Scientist: Which surface of this hotdog fold domain-containing protein from an unclassified Pseudomonas does the minibinder cover?

The target: MTFQSRRYQPLRGYSGARPTASHAASASCCRSNHLQSVHAIALCNAAELAGGMMTEVSIPSGARWIPKGMTVEYLAKAKTSVHAIADGSEIDWESFGDKVVPVDIFDEGGVKVFTARITMNVKAG

The starting binder: PGLVIVIKNRKKNPKAMKEVTKAVQKAAEELEKLLESEDDDDGGEKLMAKFTEKMQEAEREAAKKYKEAEKKDS

The two are predicted to dock like this:
């Protein structure tokens, strides 16, 4: 299989503007890490970091967010160094509710090797 | 080998976003070193705990820098 789509189970523990517990969301994303390569773990972790930080800096002052889940697709082998792009430029951060944060990962040749869609729930603090 | 993280959002303060990008990139580099140096015998639980700590540190630093930039914009 050249790519997969799956739902990860998030855990919640965020309070205020800074998440305090996202360990289970990361573990769900990389749940099979001892059965998969270290590179697969790194791709999931990069997507969570990129998406989480983009959400943090985008939401209104005083709002909070929690990850509800993430779907990922492994599209190609990562043969080189990679870069992750979390693009929230088209998301309406002024409203509350669920936002789908896209994160794509590309190799040095511009080949998309990984894509994620992270559902972030944004609420008033 | 490297991992570069780029964050794009609609509300841009170049100084604030530069500092967020630096914090995130520093965390990514430390995670790469952690993955290279750590044994995964425990199914990666220890590795994931360290990653969570680094992610939280990056988020704290980025939130601080972003809030400082917001004060200038108010």

Colleague: An exposed strand edge and the helix beside it. The binder's strand pairs with target Val82 through Gly88, while its two helices cover the target helix from Ile41 to Ser58. All structures and outcomes here are computed, so experiments might show something different.

Scientist: Binder Val4 and Val6 help pair the strands and touch target His83 and Ile85, respectively. Briefly: V4F with V6A, and binding?

Colleague: No predicted effect, so the start remains the running best. The model cannot place this design reliably, leaving its contacts unknown.

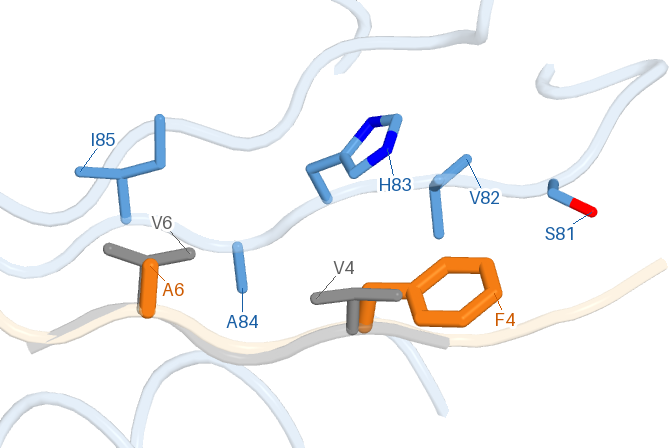
V4F and V6A by target His83 and Ile85, with old side chains gray, new ones orange and target residues blue. Dashes in these pictures mark polar contacts in a single prediction; the text counts only contacts that most of the models share.

Scientist: Binder Ile7 rests against target Met53 and Met54. Would V6W with I7W make a stronger or weaker candidate?

Colleague: Weaker, the prediction suggests, with no dependable placement. Tryptophan may be too bulky at either position.

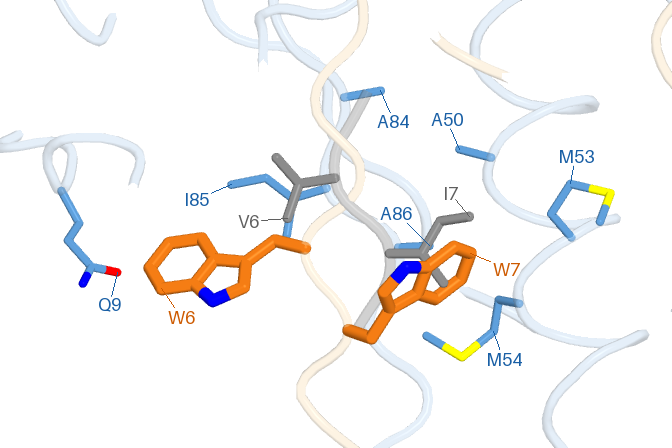
V6W and I7W near target Met53, Met54 and Ile85.

Scientist: Before I order V6Y, beside target Ile85, with F51I, where phenylalanine meets target Asn45, do they hurt binding?

Colleague: No, they are predicted to help, and this becomes the running best. Binder Tyr6 keeps the backbone hydrogen bonds and touches target His83 as well as Ile85, while binder Ile51 only grazes Asn45. The binder shifts, bringing its Asn9 against target Met54 and its Glu59 against Trp65, but losing Tyr66's hydrogen bond to target Val57. The ring's wider reach may help, though neither mutation is isolated.

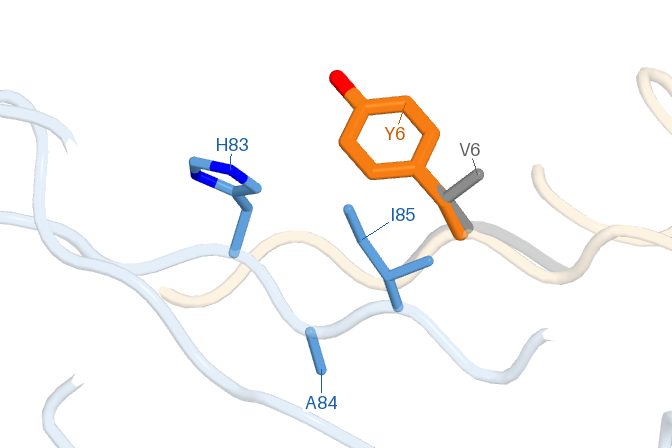
V6Y beside target His83, Ala84 and Ile85.

Scientist: Binder Leu35 touches target Ile41 and Ala42, and Glu59 touches target Met53 and Trp65. Where does L35F with E59Q land relative to the running best?

Colleague: On par in the predictions, so neither is kept. Phe35 retains both partners, while Gln59 keeps Met53 and loses Trp65. The negative charge seems dispensable here.

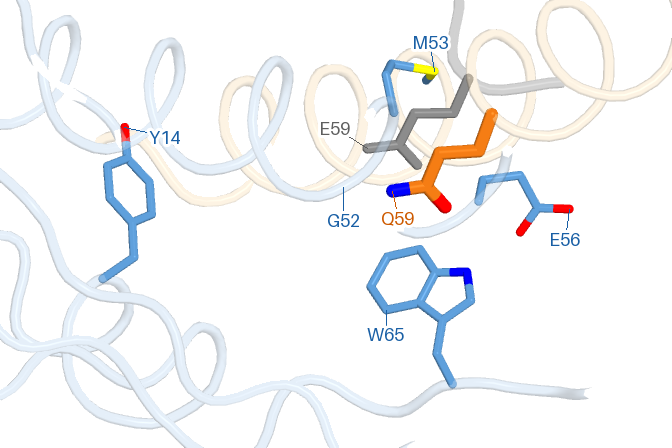
E59Q near target Met53 and Trp65.

Scientist: Binder Tyr6 covers target His83 and Ile85, Lys12 touches target Ser58, and Thr52 touches target Pro19. After Y6I, K12L and T52D, does binding go down?

Colleague: No, predicted binding stays level, and the running best stands. Ile6 keeps the pairing and Ile85 but loses His83. Leu12 only brushes the target, and Asp52 meets target Arg12 and Ser15. Gains and losses may cancel.

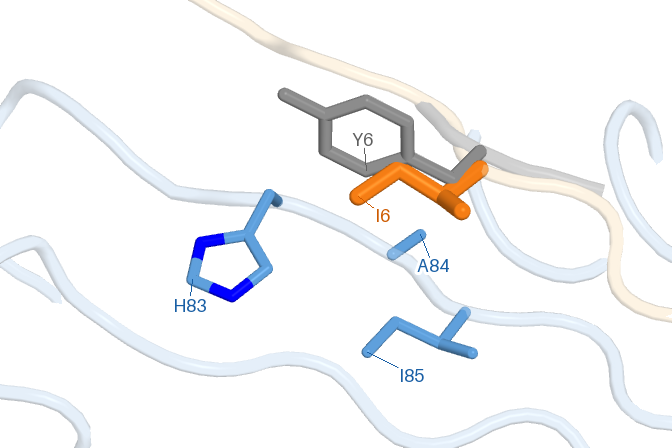
Y6I beside target His83, Ala84 and Ile85.

Scientist: Binder Ile7 lies against target Met53 and Met54, Ile51 grazes Asn45, and Met55 contacts target Asn45, Glu48 and Leu49. Would I7E, I51F and M55L be a step backward?

Colleague: Yes, predicted binding worsens greatly, and no reliable arrangement emerges. I suspect Glu7, since burying a charge among methionines is costly, but the other mutations may contribute.

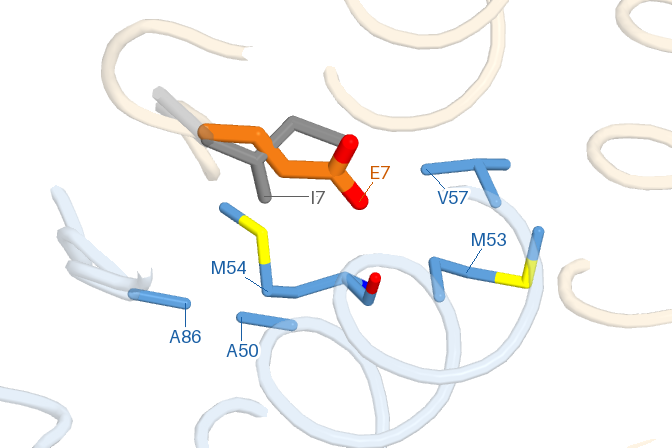
I7E near target Ala50, Met53 and Met54.

Scientist: Binder Asn9 hydrogen-bonds to target Ser58 and touches Met54 and Gly88, while Glu59 meets target Met53 and Trp65. In short: N9V with E59S?

Colleague: They impair predicted binding, leaving the placement uncertain. Valine's side chain cannot hydrogen-bond, and serine has little reach, so either could be responsible.

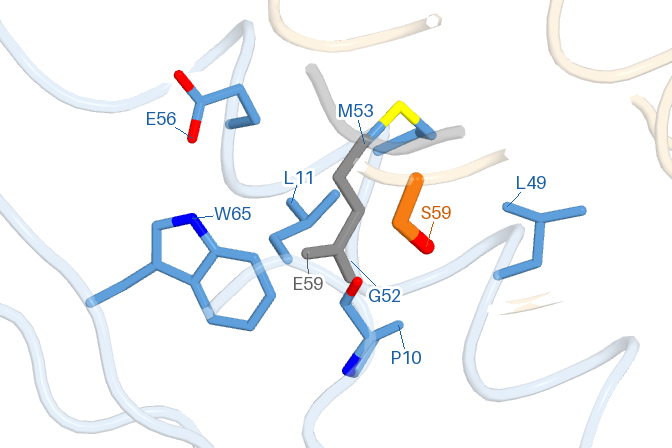
E59S near target Met53, Glu56 and Trp65.

Scientist: Binder Ile5 touches target Ala46 and Ala50, Lys11 skims target Ser89 and Ile91, and Glu36 has no steady partner. Is I5V with K11F and E36A stronger or weaker?

Colleague: Weaker, it seems from the model, with no trustworthy contacts to explain why. Trading surface charges for hydrophobic groups might disturb the binder itself.

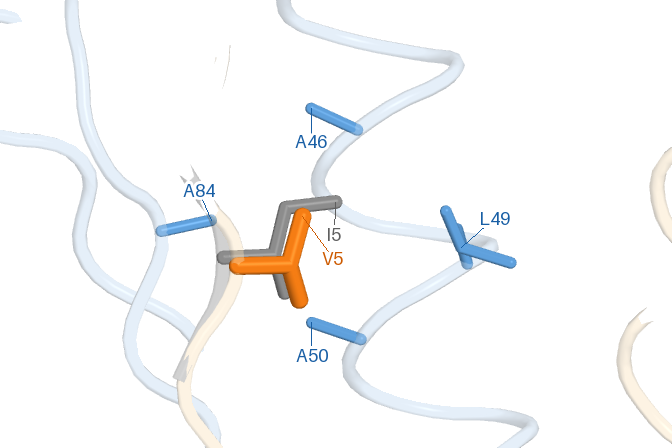
I5V near target Ala46, Leu49 and Ala50.

Scientist: Binder Val24 sits against target Leu49 and Met53, and Glu59 also touches that methionine. Before V24Y with E59L goes on the order sheet, does it hurt?

Colleague: Yes, predicted binding suffers badly, and the model settles on no position. Tyrosine may crowd the target helix, although losing the polar side chain at 59 could also matter.

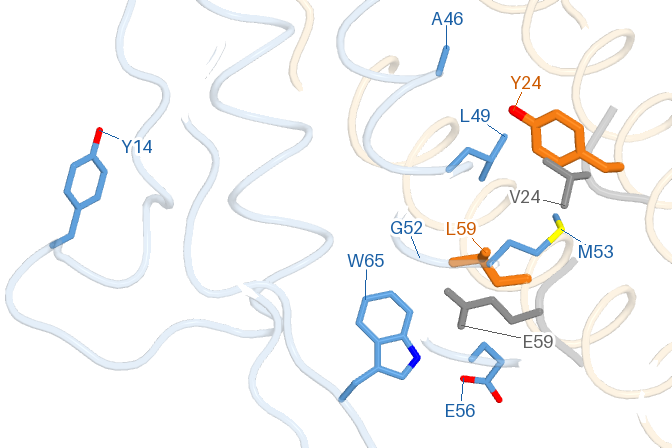
V24Y and E59L near target Leu49, Met53 and Trp65.

Scientist: Binder Tyr6 contacts target His83 and Ile85, Arg10 touches and hydrogen-bonds to target Ser89, and Gln56 brushes target Ala17 and Arg18. Where do Y6I, R10E and Q56I land?

Colleague: Level with the running best in the predictions, so they are dropped. Ile6 again holds Ile85, and Ile56 leans on Arg18. Glu10 keeps the bond to Ser89, which uses the binder's backbone and so plausibly tolerates the charge reversal.

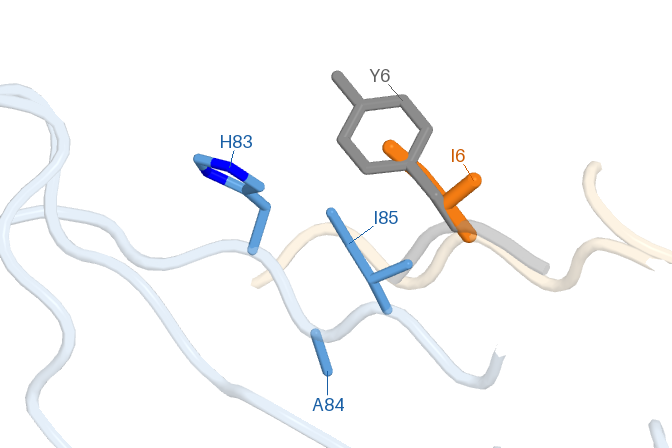
Y6I next to target His83 and Ile85.

Scientist: Binder Ile5 meets target Ala46 and Ala50, Lys8 touches target Ile85 and forms a salt bridge with Asp87, and Met48 skims target Ser26 and Ala27. Does binding fall after I5V, K8H and M48S?

Colleague: No, it is predicted to hold steady, and nothing is carried forward. Val5 touches Ala50 and Ala84, and Ser48 stays peripheral. His8 loses the salt bridge and Ile85 but keeps its backbone bonds to target Ala86 and Gly88, which may matter more.

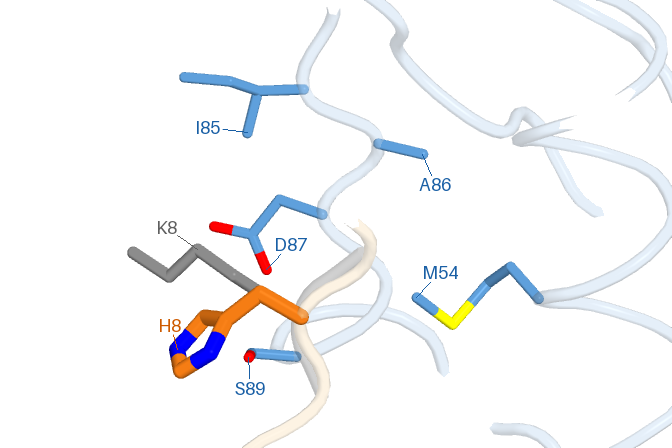
K8H near target Ile85, Ala86 and Asp87.

Scientist: Binder Lys12 touches target Ser58, Leu35 target Ile41 and Ala42, and Glu59 target Met53 and Trp65. Would K12L, L35F and E59Q set the binder back?

Colleague: Yes, predicted binding worsens, and the placement is doubtful. The last two were neutral together, which implicates K12L here. Yet it was tolerated alongside Y6I and T52D, so its cost apparently depends on context.

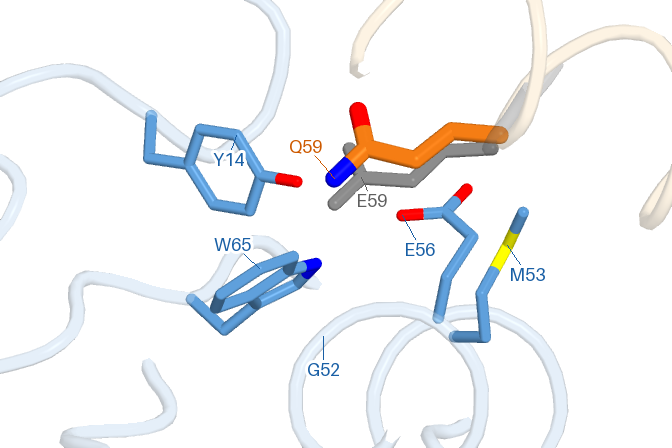
E59Q laid onto the earlier design's pose, near target Met53 and Trp65.

Scientist: Binder Ile7 contacts target Met53 and Met54, and Ala58 lightly touches target Leu49 and Met53. Briefly: I7T with A58V?

Colleague: They lower predicted binding, without a reliable complex. Threonine would put a hydroxyl in a greasy patch, while valine is bulkier than alanine and less suited to helices.

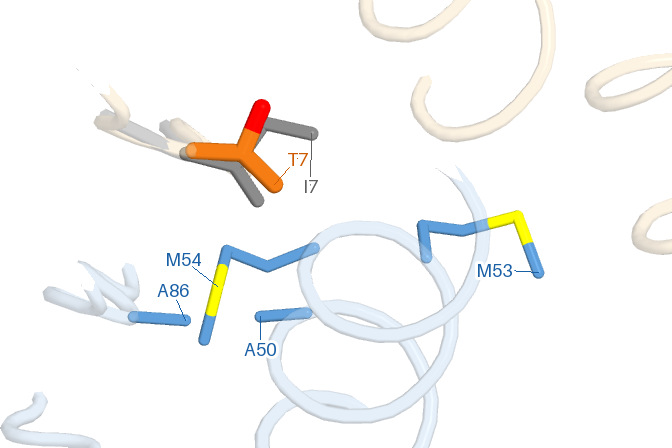
I7T near target Ala50, Met53 and Met54.

Scientist: Binder Ile5 faces target Ala46 and Ala50, Tyr6 covers target His83 and Ile85, and Ala27 grazes target Leu49. Stronger or weaker with I5Y, Y6D and A27W?

Colleague: Weaker, by prediction, and the binding geometry is unresolved. The new rings may not fit against the helix, and aspartate generally forms strands poorly.

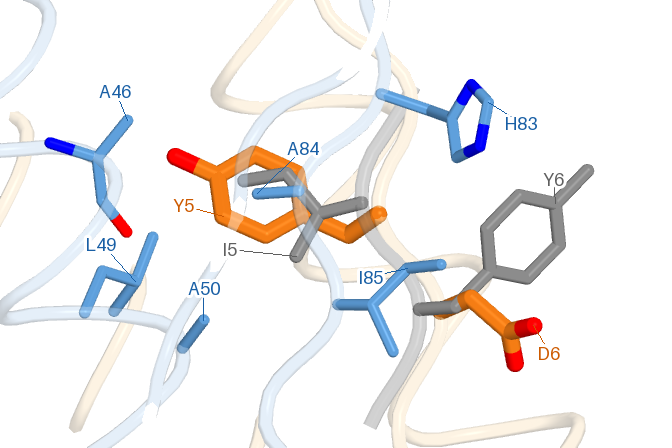
I5Y and Y6D near target Ala46, Ala50, His83 and Ile85.

Scientist: Binder Pro1 skims target His39, Thr80 and Ser81, Ile7 meets the target methionines, and Ala58 brushes target Leu49 and Met53. If I order P1Y, I7Y and A58P, does binding suffer?

Colleague: Yes, the model expects so, and offers no firm placement. Proline could break the binder's second helix, and tyrosine may be too large at 7.

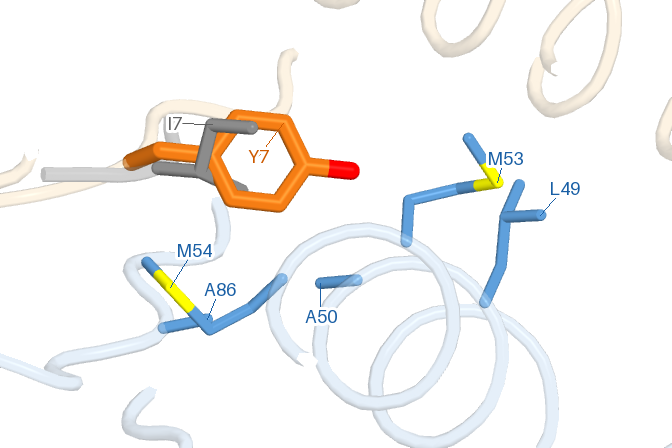
I7Y near target Ala50, Met53 and Met54.

Scientist: Binder Tyr6 touches target His83 and Ile85, Met17 rests on target Val57, and Ala27 is just within reach of Leu49. Where do Y6V, M17I and A27M land?

Colleague: Below the running best in the predictions, with contacts uncertain. Valine at 6 supported pairing in the starting design, but reverting may cost something, as may reshaping the first helix.

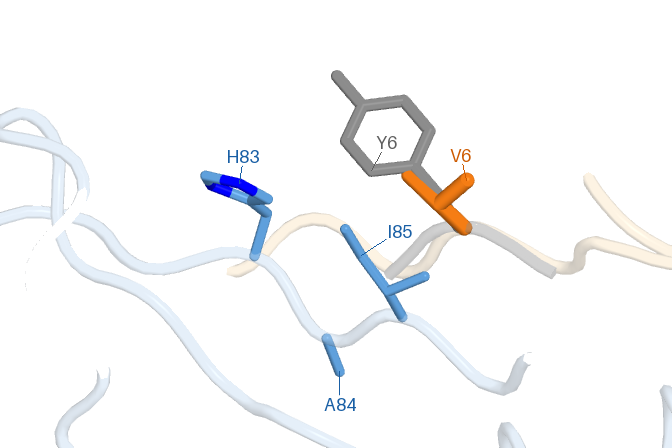
Y6V beside target His83, Ala84 and Ile85.

Scientist: Binder Val4 touches target His83, Tyr6 touches His83 and Ile85, and Val24 meets target Leu49 and Met53. After V4E, Y6I and V24A, does binding go down?

Colleague: No, predicted binding rises sharply, making this the running best. Glu4 and Ile6 keep the strand pairing, touching His83 and Ile85 respectively, and Ala24 retains only Met53. Binder Ile5 gains target Leu49, and binder Leu31 gains Asn45. Y6I appeared in neutral designs earlier, which points toward the other mutations without separating them. Alanine may let the helices settle together, and glutamate may suit the polar histidine.

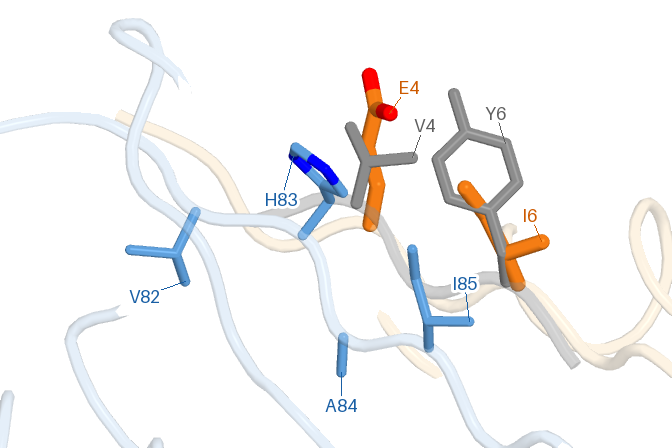
V4E and Y6I along target Val82, His83, Ala84 and Ile85.

Scientist: Which design is best overall?

Colleague: That one. It carries V4E, V6I, V24A and F51I relative to the start, with far better predicted binding and a confidently modelled interface.

Its sequence: PGLEIIIKNRKKNPKAMKEVTKAAQKAAEELEKLLESEDDDDGGEKLMAKITEKMQEAEREAAKKYKEAEKKDS

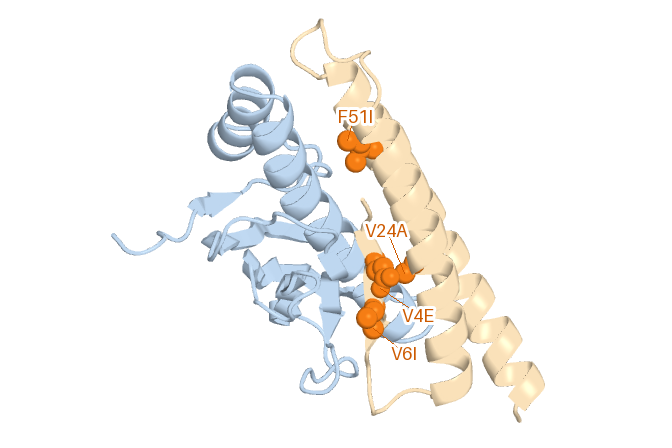
The whole final complex, target pale blue and binder pale orange, with side chains that differ from the start as orange spheres.

Scientist: So what does this target want from a binder?

Colleague: The predictions favor a strand whose backbone, at binder positions 2, 4, 6 and 8, pairs with target Val82, Ala84, Ala86 and Gly88. On one face, glutamate at 4 suits target His83, and isoleucine or tyrosine at 6 covers Ile85. On the other, medium aliphatic side chains at 3, 5 and 7 meet target Ala46, Leu49, Ala50 and Met54. Binder Asn9 adds a hydrogen bond to target Ser58.

On the binder's helices, they favor alanines at 24, 27 and 58 against target Leu49 and Met53, with Met55 over Leu49, and Met17 and Val20 on target Val57. Position 59 seems to prefer a long polar side chain, and in the best design Glu59 forms a salt bridge with target Arg12.

They argue against charged, polar or aromatic replacements for Ile7, and against enlarging 24, 27 or 58. Those mutations always came with others, so each warning is an inference.